# Changes to a minibinder against a bacterial MOSC domain-containing protein

A cysteine, one of a pair in a short loop, lay at the heart of the site on this bacterial MOSC domain-containing protein, with arginines and lysines spread around it. An 81-residue minibinder faced the site mainly with its second helix. All structures and binding outcomes here came from computation, not measurement.

Target sequence: MRPSIAELISQFPHEGQVDWIGVRPERKATLLEPTSVQARFIGLEGDHRSTAGKRAVTLIQTEHLDLIRRFVRSDDITFADLRRNIAVSGVNLLALRRQMIVIGGAVLRISGPCAPCSRMETIMGQGGYNAMRGHGGVTAEVVTEGLISIGDSVRHQLDD

Starting binder sequence: MQELVRRAVETMVALAREAKTLEEVEDVYFIQAEIFEEALEDNGASNEEVDRYVKQMVREVMEELKDDPFRVDILKDVFNV

In silico complex, binder last:
């Protein structure tokens, strides 16, 4: 028996994992890379993003850093350069658009794409913006506050 | 900063009008918001200023699109207004 499309899009092979966390207290401040962070409705505690809603937190797939490095042929690019809050591996964030994830002690709803900035051209050289375009991650709303730590699982949560 | 706002409003309105589906309109708003915020930051805006100018941009986009409830409803949802 073949599953329906609805069944197919709800299936994920494995849970993901939190690999990296970054917060910037001011837009121009030095990035901090804590091992854990409290997710609040207004965003990650200690981050300059402090507005509740669909753009409160940013996430990027860890695997996309490797892809971006390949496109620009540079191993020097880091998560800090990409200016996202949380790197997660093992889940397809694009497949989770409008859906919820349990990430450590928090629940987030994935909302939409997070575009790279023109600063990527400075950081990664000519073509850096396009190397990241489409692979720059997503924004999310915080549905349930909680602590997120490096190593925490990330799993799809079906809406009730 | 007012020139950045004006350009952001023009771009967001034009792209939102060309978009056909809910997701396409949402993507315009999400993508253009991030581009605008980073442009403000590059021009020295503080967090308070970024918040203020984003609110201004959203109000002006909403006024430009006021006869289009589909695009306005999505704008309100994306920006939590």
């Amino acid at each position: 028996m073949r599953p329906s499309i609805a069944e197919l899009i709800s299936q994920f092979p494995h849970e993901g994992q939190v690999d990296w966390i970054g917060v910037r207290p001011e837009r121009k401040a030095t990035l901090l890379e804590p091992t854990s962070v409290q997710a609040r409705f207004i965003g990650l505690e200690g981050d300059h993003r402090s507005t509740a809603g669909k753009r409160a937190v940013t996430l990027i797939q860890t695997e996309h850093l490797d892809l971006i490095r390949r496109f620009v042929r540079s191993d020097d690019i880091t998560f800090a350069d990409l200016r996202r809050n949380i790197a997660v591996s093992g889940v397809n964030l694009l497949a989770l658009r409008r859906q919820m994830i349990v990430i450590g002690g928090a629940v987030l709803r994935i909302s939409g794409p997070c575009a790279p900035c023109s600063r990527m051209e400075t950081i990664m050289g000519q073509g850096g913006y396009n190397a990241m375009r489409g692979h720059g991650g997503v924004t999310a709303e915080v549905v349930t506050e909680g602590l997120i730590s490096i190593g925490d699982s990330v799993r799809h949560q079906l809406d009730d | 900063m007012q020139e950045l706002v004006r350009r952001a409003v023009e771009t967001m309105v034009a792209l939102a009008r060309e978009a056909k589906t809910l997701e396409e309109v949402e993507d315009v708003y999400f993508i253009q918001a991030e581009i605008f915020e980073e442009a403000l930051e590059d021009n020295g805006a503080s967090n308070e200023e970024v918040d203020r100018y984003v609110k201004q941009m959203v109000r002006e986009v909403m006024e430009e699109l006021k006869d289009d409830p589909f695009r306005v409803d999505i704008l309100k949802d994306v920006f939590n207004v």

Each mutant was made from the best design so far and compared with it, beginning with the starting binder.

Mutant 1. With p.Asp42Gln, predicted binding held steady. On binder helix 2, Asp42 had formed a salt bridge with target Arg119, whereas neutral Gln42 hydrogen-bonded to target Ser118. One polar contact apparently made up for the other. The change was not kept.

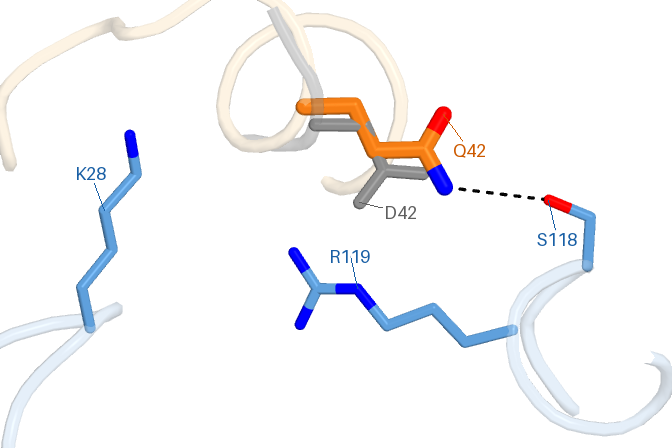
The p.Asp42Gln change near target Lys28, Ser118 and Arg119, with the old side chain gray, the new one orange and target residues blue. In every panel, a dashed line is a polar contact in that particular model; only those that persist from model to model count as bonds in the text.

Mutant 2. The complex with the binder bearing p.Glu37Lys/p.Glu38Asp was predicted to be far looser than with the best design so far. On helix 2, Glu37 had paired with target Arg27, Arg49 and Arg55, and Glu38 had rested against target Cys117. The mutant could not be placed reliably. Lysine among arginines plausibly caused repulsion, though this pair alone could not separate the changes. Both were dropped.

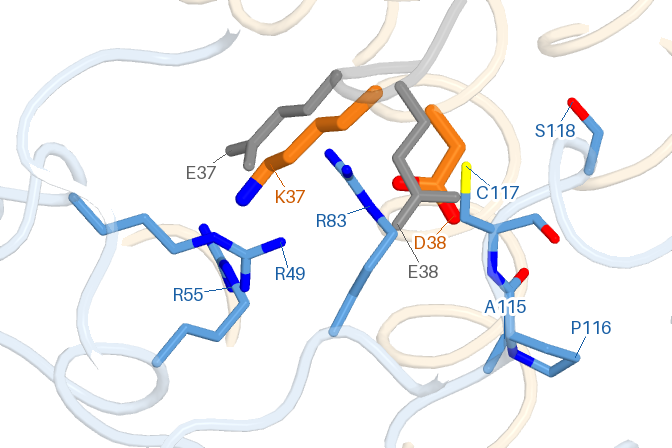
The p.Glu37Lys/p.Glu38Asp changes with target Arg49, Arg55, Arg83 and Cys117.

Mutant 3. After p.Ile31Phe, the modelled binder held the target about as tightly as before. The aromatic ring lay against target Pro113 and Ala115, as isoleucine had from the same helix 2 position, and binder Asp51 gained a hydrogen bond to target Thr51. This small nonpolar patch seemed to accept extra bulk without rewarding it. Ile31 stayed.

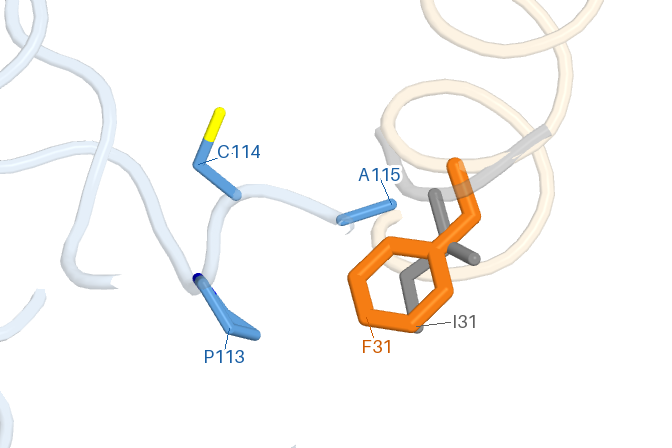
The p.Ile31Phe change beside target Pro113, Cys114 and Ala115.

Mutant 4. Under p.Glu41Pro, the predicted interaction was undisturbed. Glu41 on helix 2 had touched target Arg27 and Lys28, hydrogen-bonded to Lys28 through backbone, and paired with Arg83 and Arg119. Proline kept only the Arg27 contact, which binder Val50 lost. However, binder Glu38 picked up salt bridges to Arg27 and Arg83, and Glu34 reached target Ala115, perhaps compensating. Glu41 was retained.

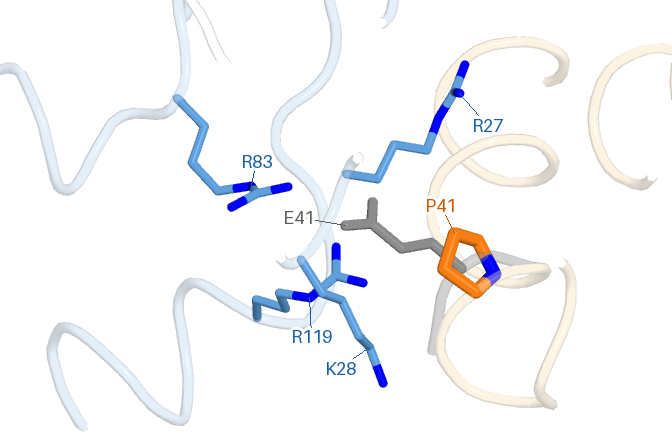
The p.Glu41Pro change among target Arg27, Lys28, Arg83 and Arg119.

Mutant 5. Between the best design so far and the p.Ile31Val variant, neither was the better predicted binder. The shorter valine still met target Ala115 but no longer reached Pro113. Together with the phenylalanine result, this suggested that nonpolar side chains of several sizes fitted here. The change was set aside.

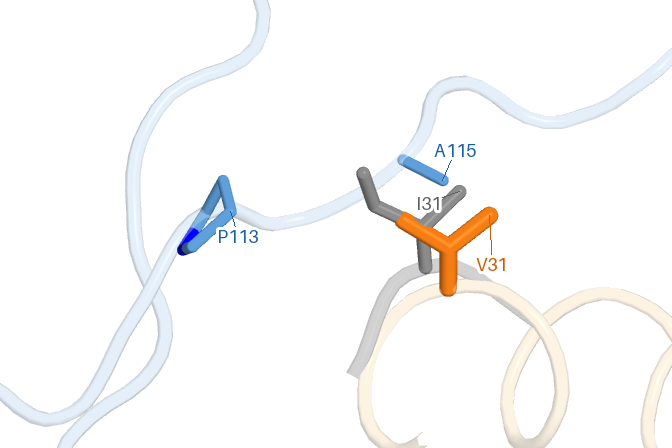
The p.Ile31Val change beside target Pro113 and Ala115.

Mutant 6. The computed affinity of the p.Glu37Lys/p.Glu41Asp variant came out far behind. The changes reversed the charge facing target Arg27, Arg49 and Arg55 and shortened the acid reaching Arg83 and Arg119. No dependable binding arrangement emerged. Lys37, shared with mutant 2, was the likelier cause, although it was not tested alone. Neither change was kept.

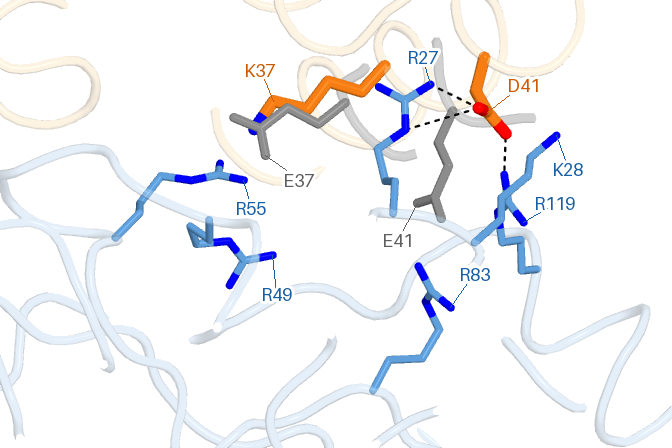
The p.Glu37Lys/p.Glu41Asp changes with target Arg27, Arg49, Arg55, Arg83 and Arg119.

Mutant 7. With p.Glu23Leu, predicted binding weakened. Glu23, early in helix 2, had leaned on target Arg97, and with leucine the binder's position became uncertain. An acid probably suited this basic edge better than a hydrocarbon, though the original contact alone hardly explained the loss. Glu23 stayed.

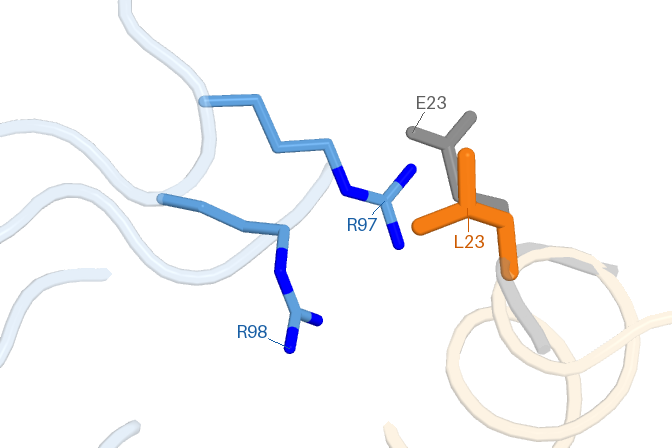
The p.Glu23Leu change near target Arg97 and Arg98.

Mutant 8. The complex with the binder bearing p.Glu38Asp was predicted to be tighter. Aspartate preserved glutamate's contact with target Cys117, added hydrogen bonds to the backbone and side chain of Ser118, and formed a salt bridge with Arg119. Being one carbon shorter apparently placed the carboxylate better against this target helix. The result also pointed to Lys37 as the trouble in mutant 2. This became the best design so far.

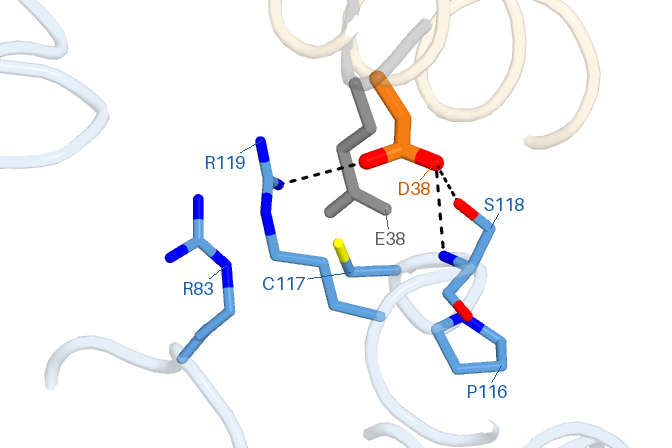
The p.Glu38Asp change beside target Cys117, Ser118 and Arg119.

Mutant 9. After p.Asp27Phe/p.Glu41Gln, the binder was expected to hold the target far more loosely. Asp27 on helix 2 had paired with target Arg97 and touched Pro113, while Glu41 had paired with Arg83 and Arg119. No trustworthy placement was found once both acids were gone. The earlier tolerance of Pro41 cast suspicion on Phe27, but that was a different background and neither change was isolated. Both were discarded.

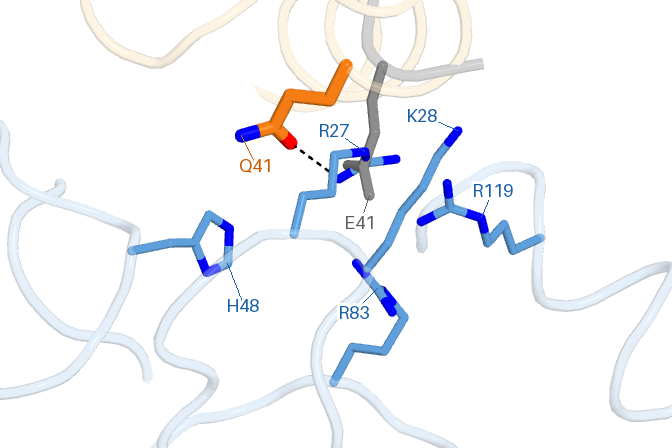
The p.Glu41Gln change with target Arg27, Lys28, Arg83 and Arg119.

Mutant 10. Due to p.Glu34Asn/p.Asp38Asn, the predicted interaction was badly undermined. Glu34, midway along helix 2, had paired with target Arg49 and Arg55 and rested on Cys114; asparagine only grazed Cys114 and Ala115. Asn38 kept Cys117 but lost the bonds to Ser118 and Arg119. Binder Glu37 switched from target Arg27 to Arg49, and Glu41 left Lys28. Neutral amides seemed poor substitutes for these acids, though the share of each was unknown. Neither was kept.

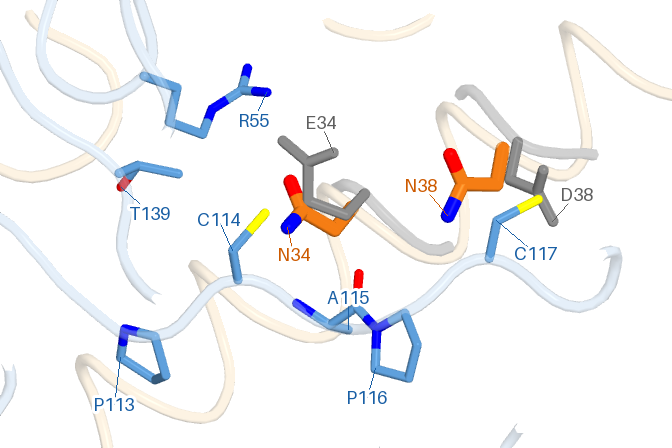
The p.Glu34Asn/p.Asp38Asn changes with target Arg55, Cys114, Ala115 and Cys117.

Mutant 11. Of the best design so far and the p.Glu34Thr/p.Val50Ile variant, the former was the better predicted binder. Thr34 touched target Ala115 but gave up the salt bridges to Arg49 and Arg55. On helix 3, Ile50 met target Arg27 as valine had. Binder Glu37 again traded Arg27 for Arg49, Phe30 left target Pro113, and Glu41 left Lys28. The missing charge at position 34 was a plausible but unproven cause. Both changes were dropped.

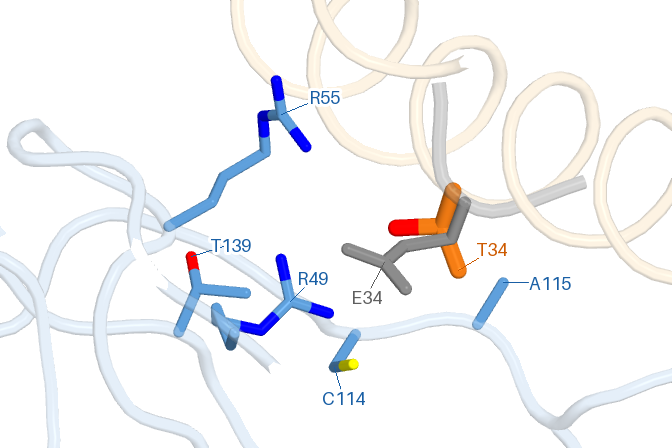
The p.Glu34Thr change with target Arg49, Arg55, Cys114 and Ala115.

Mutant 12. The computed affinity of the p.Ile35His variant came out ahead. Ile35 on helix 2 had only brushed target Ala115 and Tyr129, whereas histidine hydrogen-bonded to Tyr129. A polar ring apparently made use of a partner that a hydrocarbon could not bond to. His35 joined Asp38 in the best design so far.

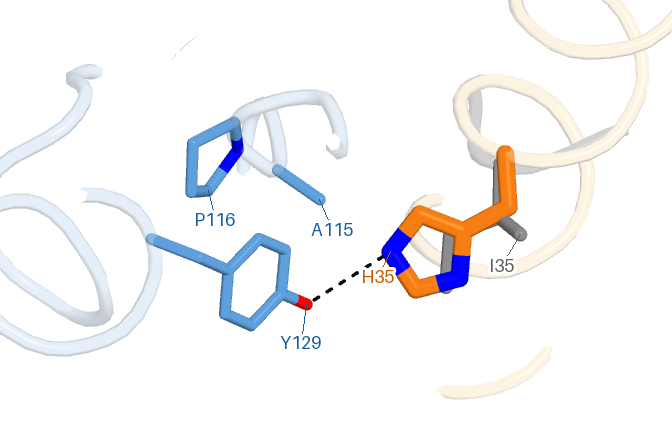
The p.Ile35His change near target Ala115, Pro116 and Tyr129.

Mutant 13. With p.Phe30Leu, predicted binding weakened. From helix 2, Phe30 had covered the target strand at Ser111, Gly112 and Pro113, along with Lys54 and Arg55. Leucine lost Lys54 and Pro113. Binder Ile31 also left Pro113, Glu23 exchanged a salt bridge to target Arg97 for a backbone hydrogen bond, and His35 gained Ala115. A broad, flat ring probably fitted better over glycine, which has no side chain. Phe30 stayed.

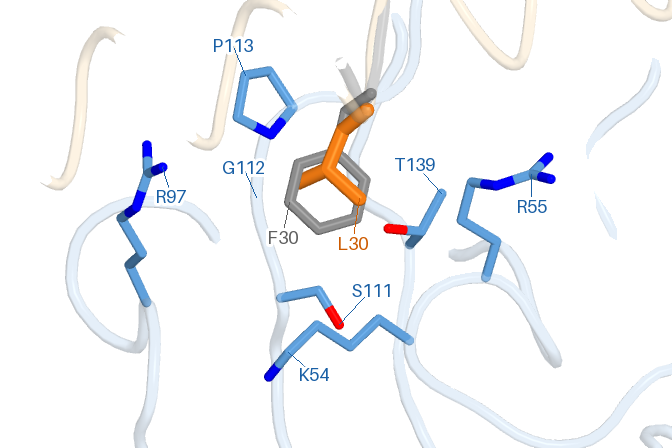
The p.Phe30Leu change with target Lys54, Arg55, Ser111, Gly112 and Pro113.

Mutant 14. The complex with the binder bearing p.Phe79Val was predicted to be looser. Phe79 on helix 4 had only skimmed target Arg55, and valine made no lasting contact. Binder Tyr29 gained Arg55, while Glu41 lost target Lys28. These shifts did not clearly explain the result; the ring may have supported the binder's own fold. It was retained.

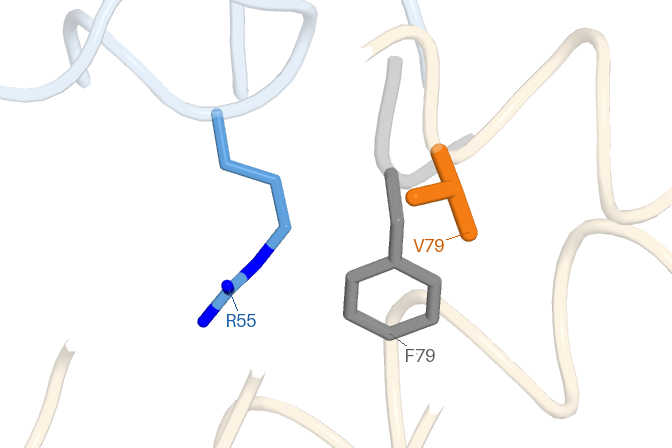
The p.Phe79Val change near target Arg55.

Mutant 15. After p.Glu37Ile, the modelled binder held the target far more loosely. Glu37 had been pairing with target Arg27 and Arg55, but isoleucine scarcely reached Arg55. Binder Glu23 lost its salt bridge to target Arg97, Phe30 left Pro113 and Glu41 left Lys28, though His35 gained Ala115. Since removing the acid was costly even without a charge reversal, Glu37 appeared to anchor the helix. The change was rejected.

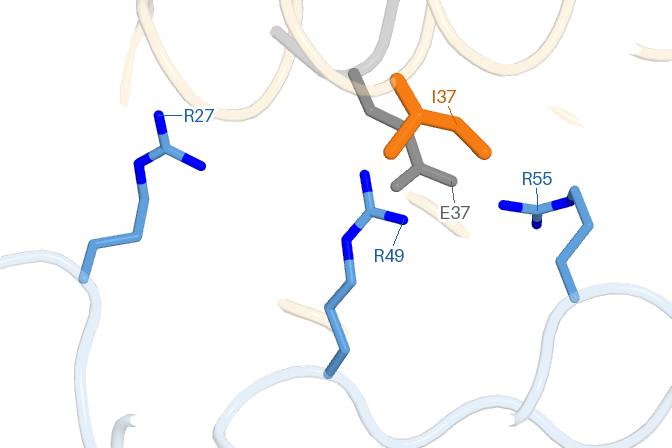
The p.Glu37Ile change among target Arg27, Arg49 and Arg55.

Mutant 16. Due to p.Ile74Thr/p.Asp77Trp, the predicted interaction was reinforced. Both positions lay on helix 4, and neither isoleucine nor threonine at 74 touched the target consistently. Asp77 had formed a salt bridge with target Lys54; tryptophan instead lay against Lys54 and Arg98, with a backbone hydrogen bond to Lys54. Binder Asn80 also gained a hydrogen bond to the Lys54 backbone. An indole can pack well along such long, positive side chains, making Trp77 the likelier contributor, but it was not isolated. Both changes were kept.

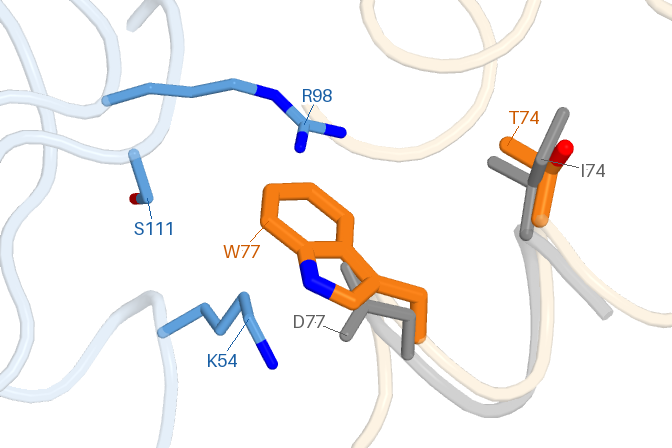
The p.Ile74Thr/p.Asp77Trp changes with target Lys54, Arg98 and Ser111.

The best design overall carried p.Ile35His/p.Glu38Asp/p.Ile74Thr/p.Asp77Trp. It was predicted to bind far better than the starting binder, and its interface was modelled with confidence. In that model Asp38 kept Cys117 and Arg119, although its Ser118 hydrogen bonds were no longer seen.

Final binder sequence: MQELVRRAVETMVALAREAKTLEEVEDVYFIQAEHFEDALEDNGASNEEVDRYVKQMVREVMEELKDDPFRVDTLKWVFNV

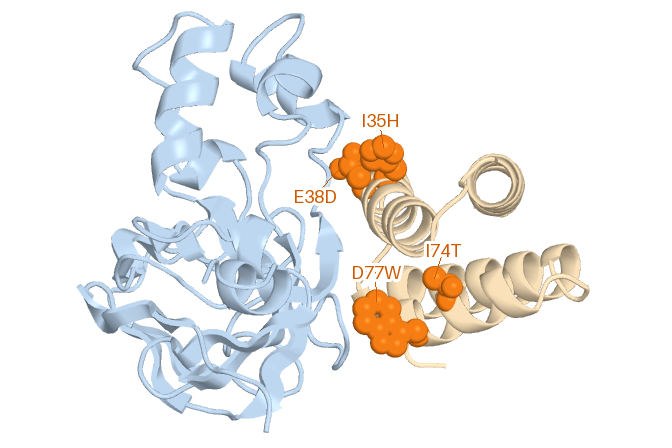
The whole final complex, with the target pale blue, the binder pale orange and side chains that differ from the start as orange spheres.

For this target, the predictions favored an acidic helix with an aromatic side chain set among its charges. The clearest preferences on the binder were Glu37 facing target Arg55, the short Asp38 at Cys117 and Arg119, Phe30 over Ser111 to Pro113, and a hydrogen-bonding His35 at Tyr129. Glu23 near target Arg97 and Phe79 on helix 4 were also worth keeping. Evidence from paired changes supported Asp27 at Arg97, Glu34 at Arg49 and Arg55, and Trp77, alongside Thr74, at Lys54 and Arg98. Binder position 31 accepted varied nonpolar side chains, and positions 41 and 42 each tolerated a neutral replacement in the starting design. The predictions argued against a positive or hydrophobic residue at 37, removing several acids together, and replacing the rings at 30 or 79 with smaller aliphatic side chains.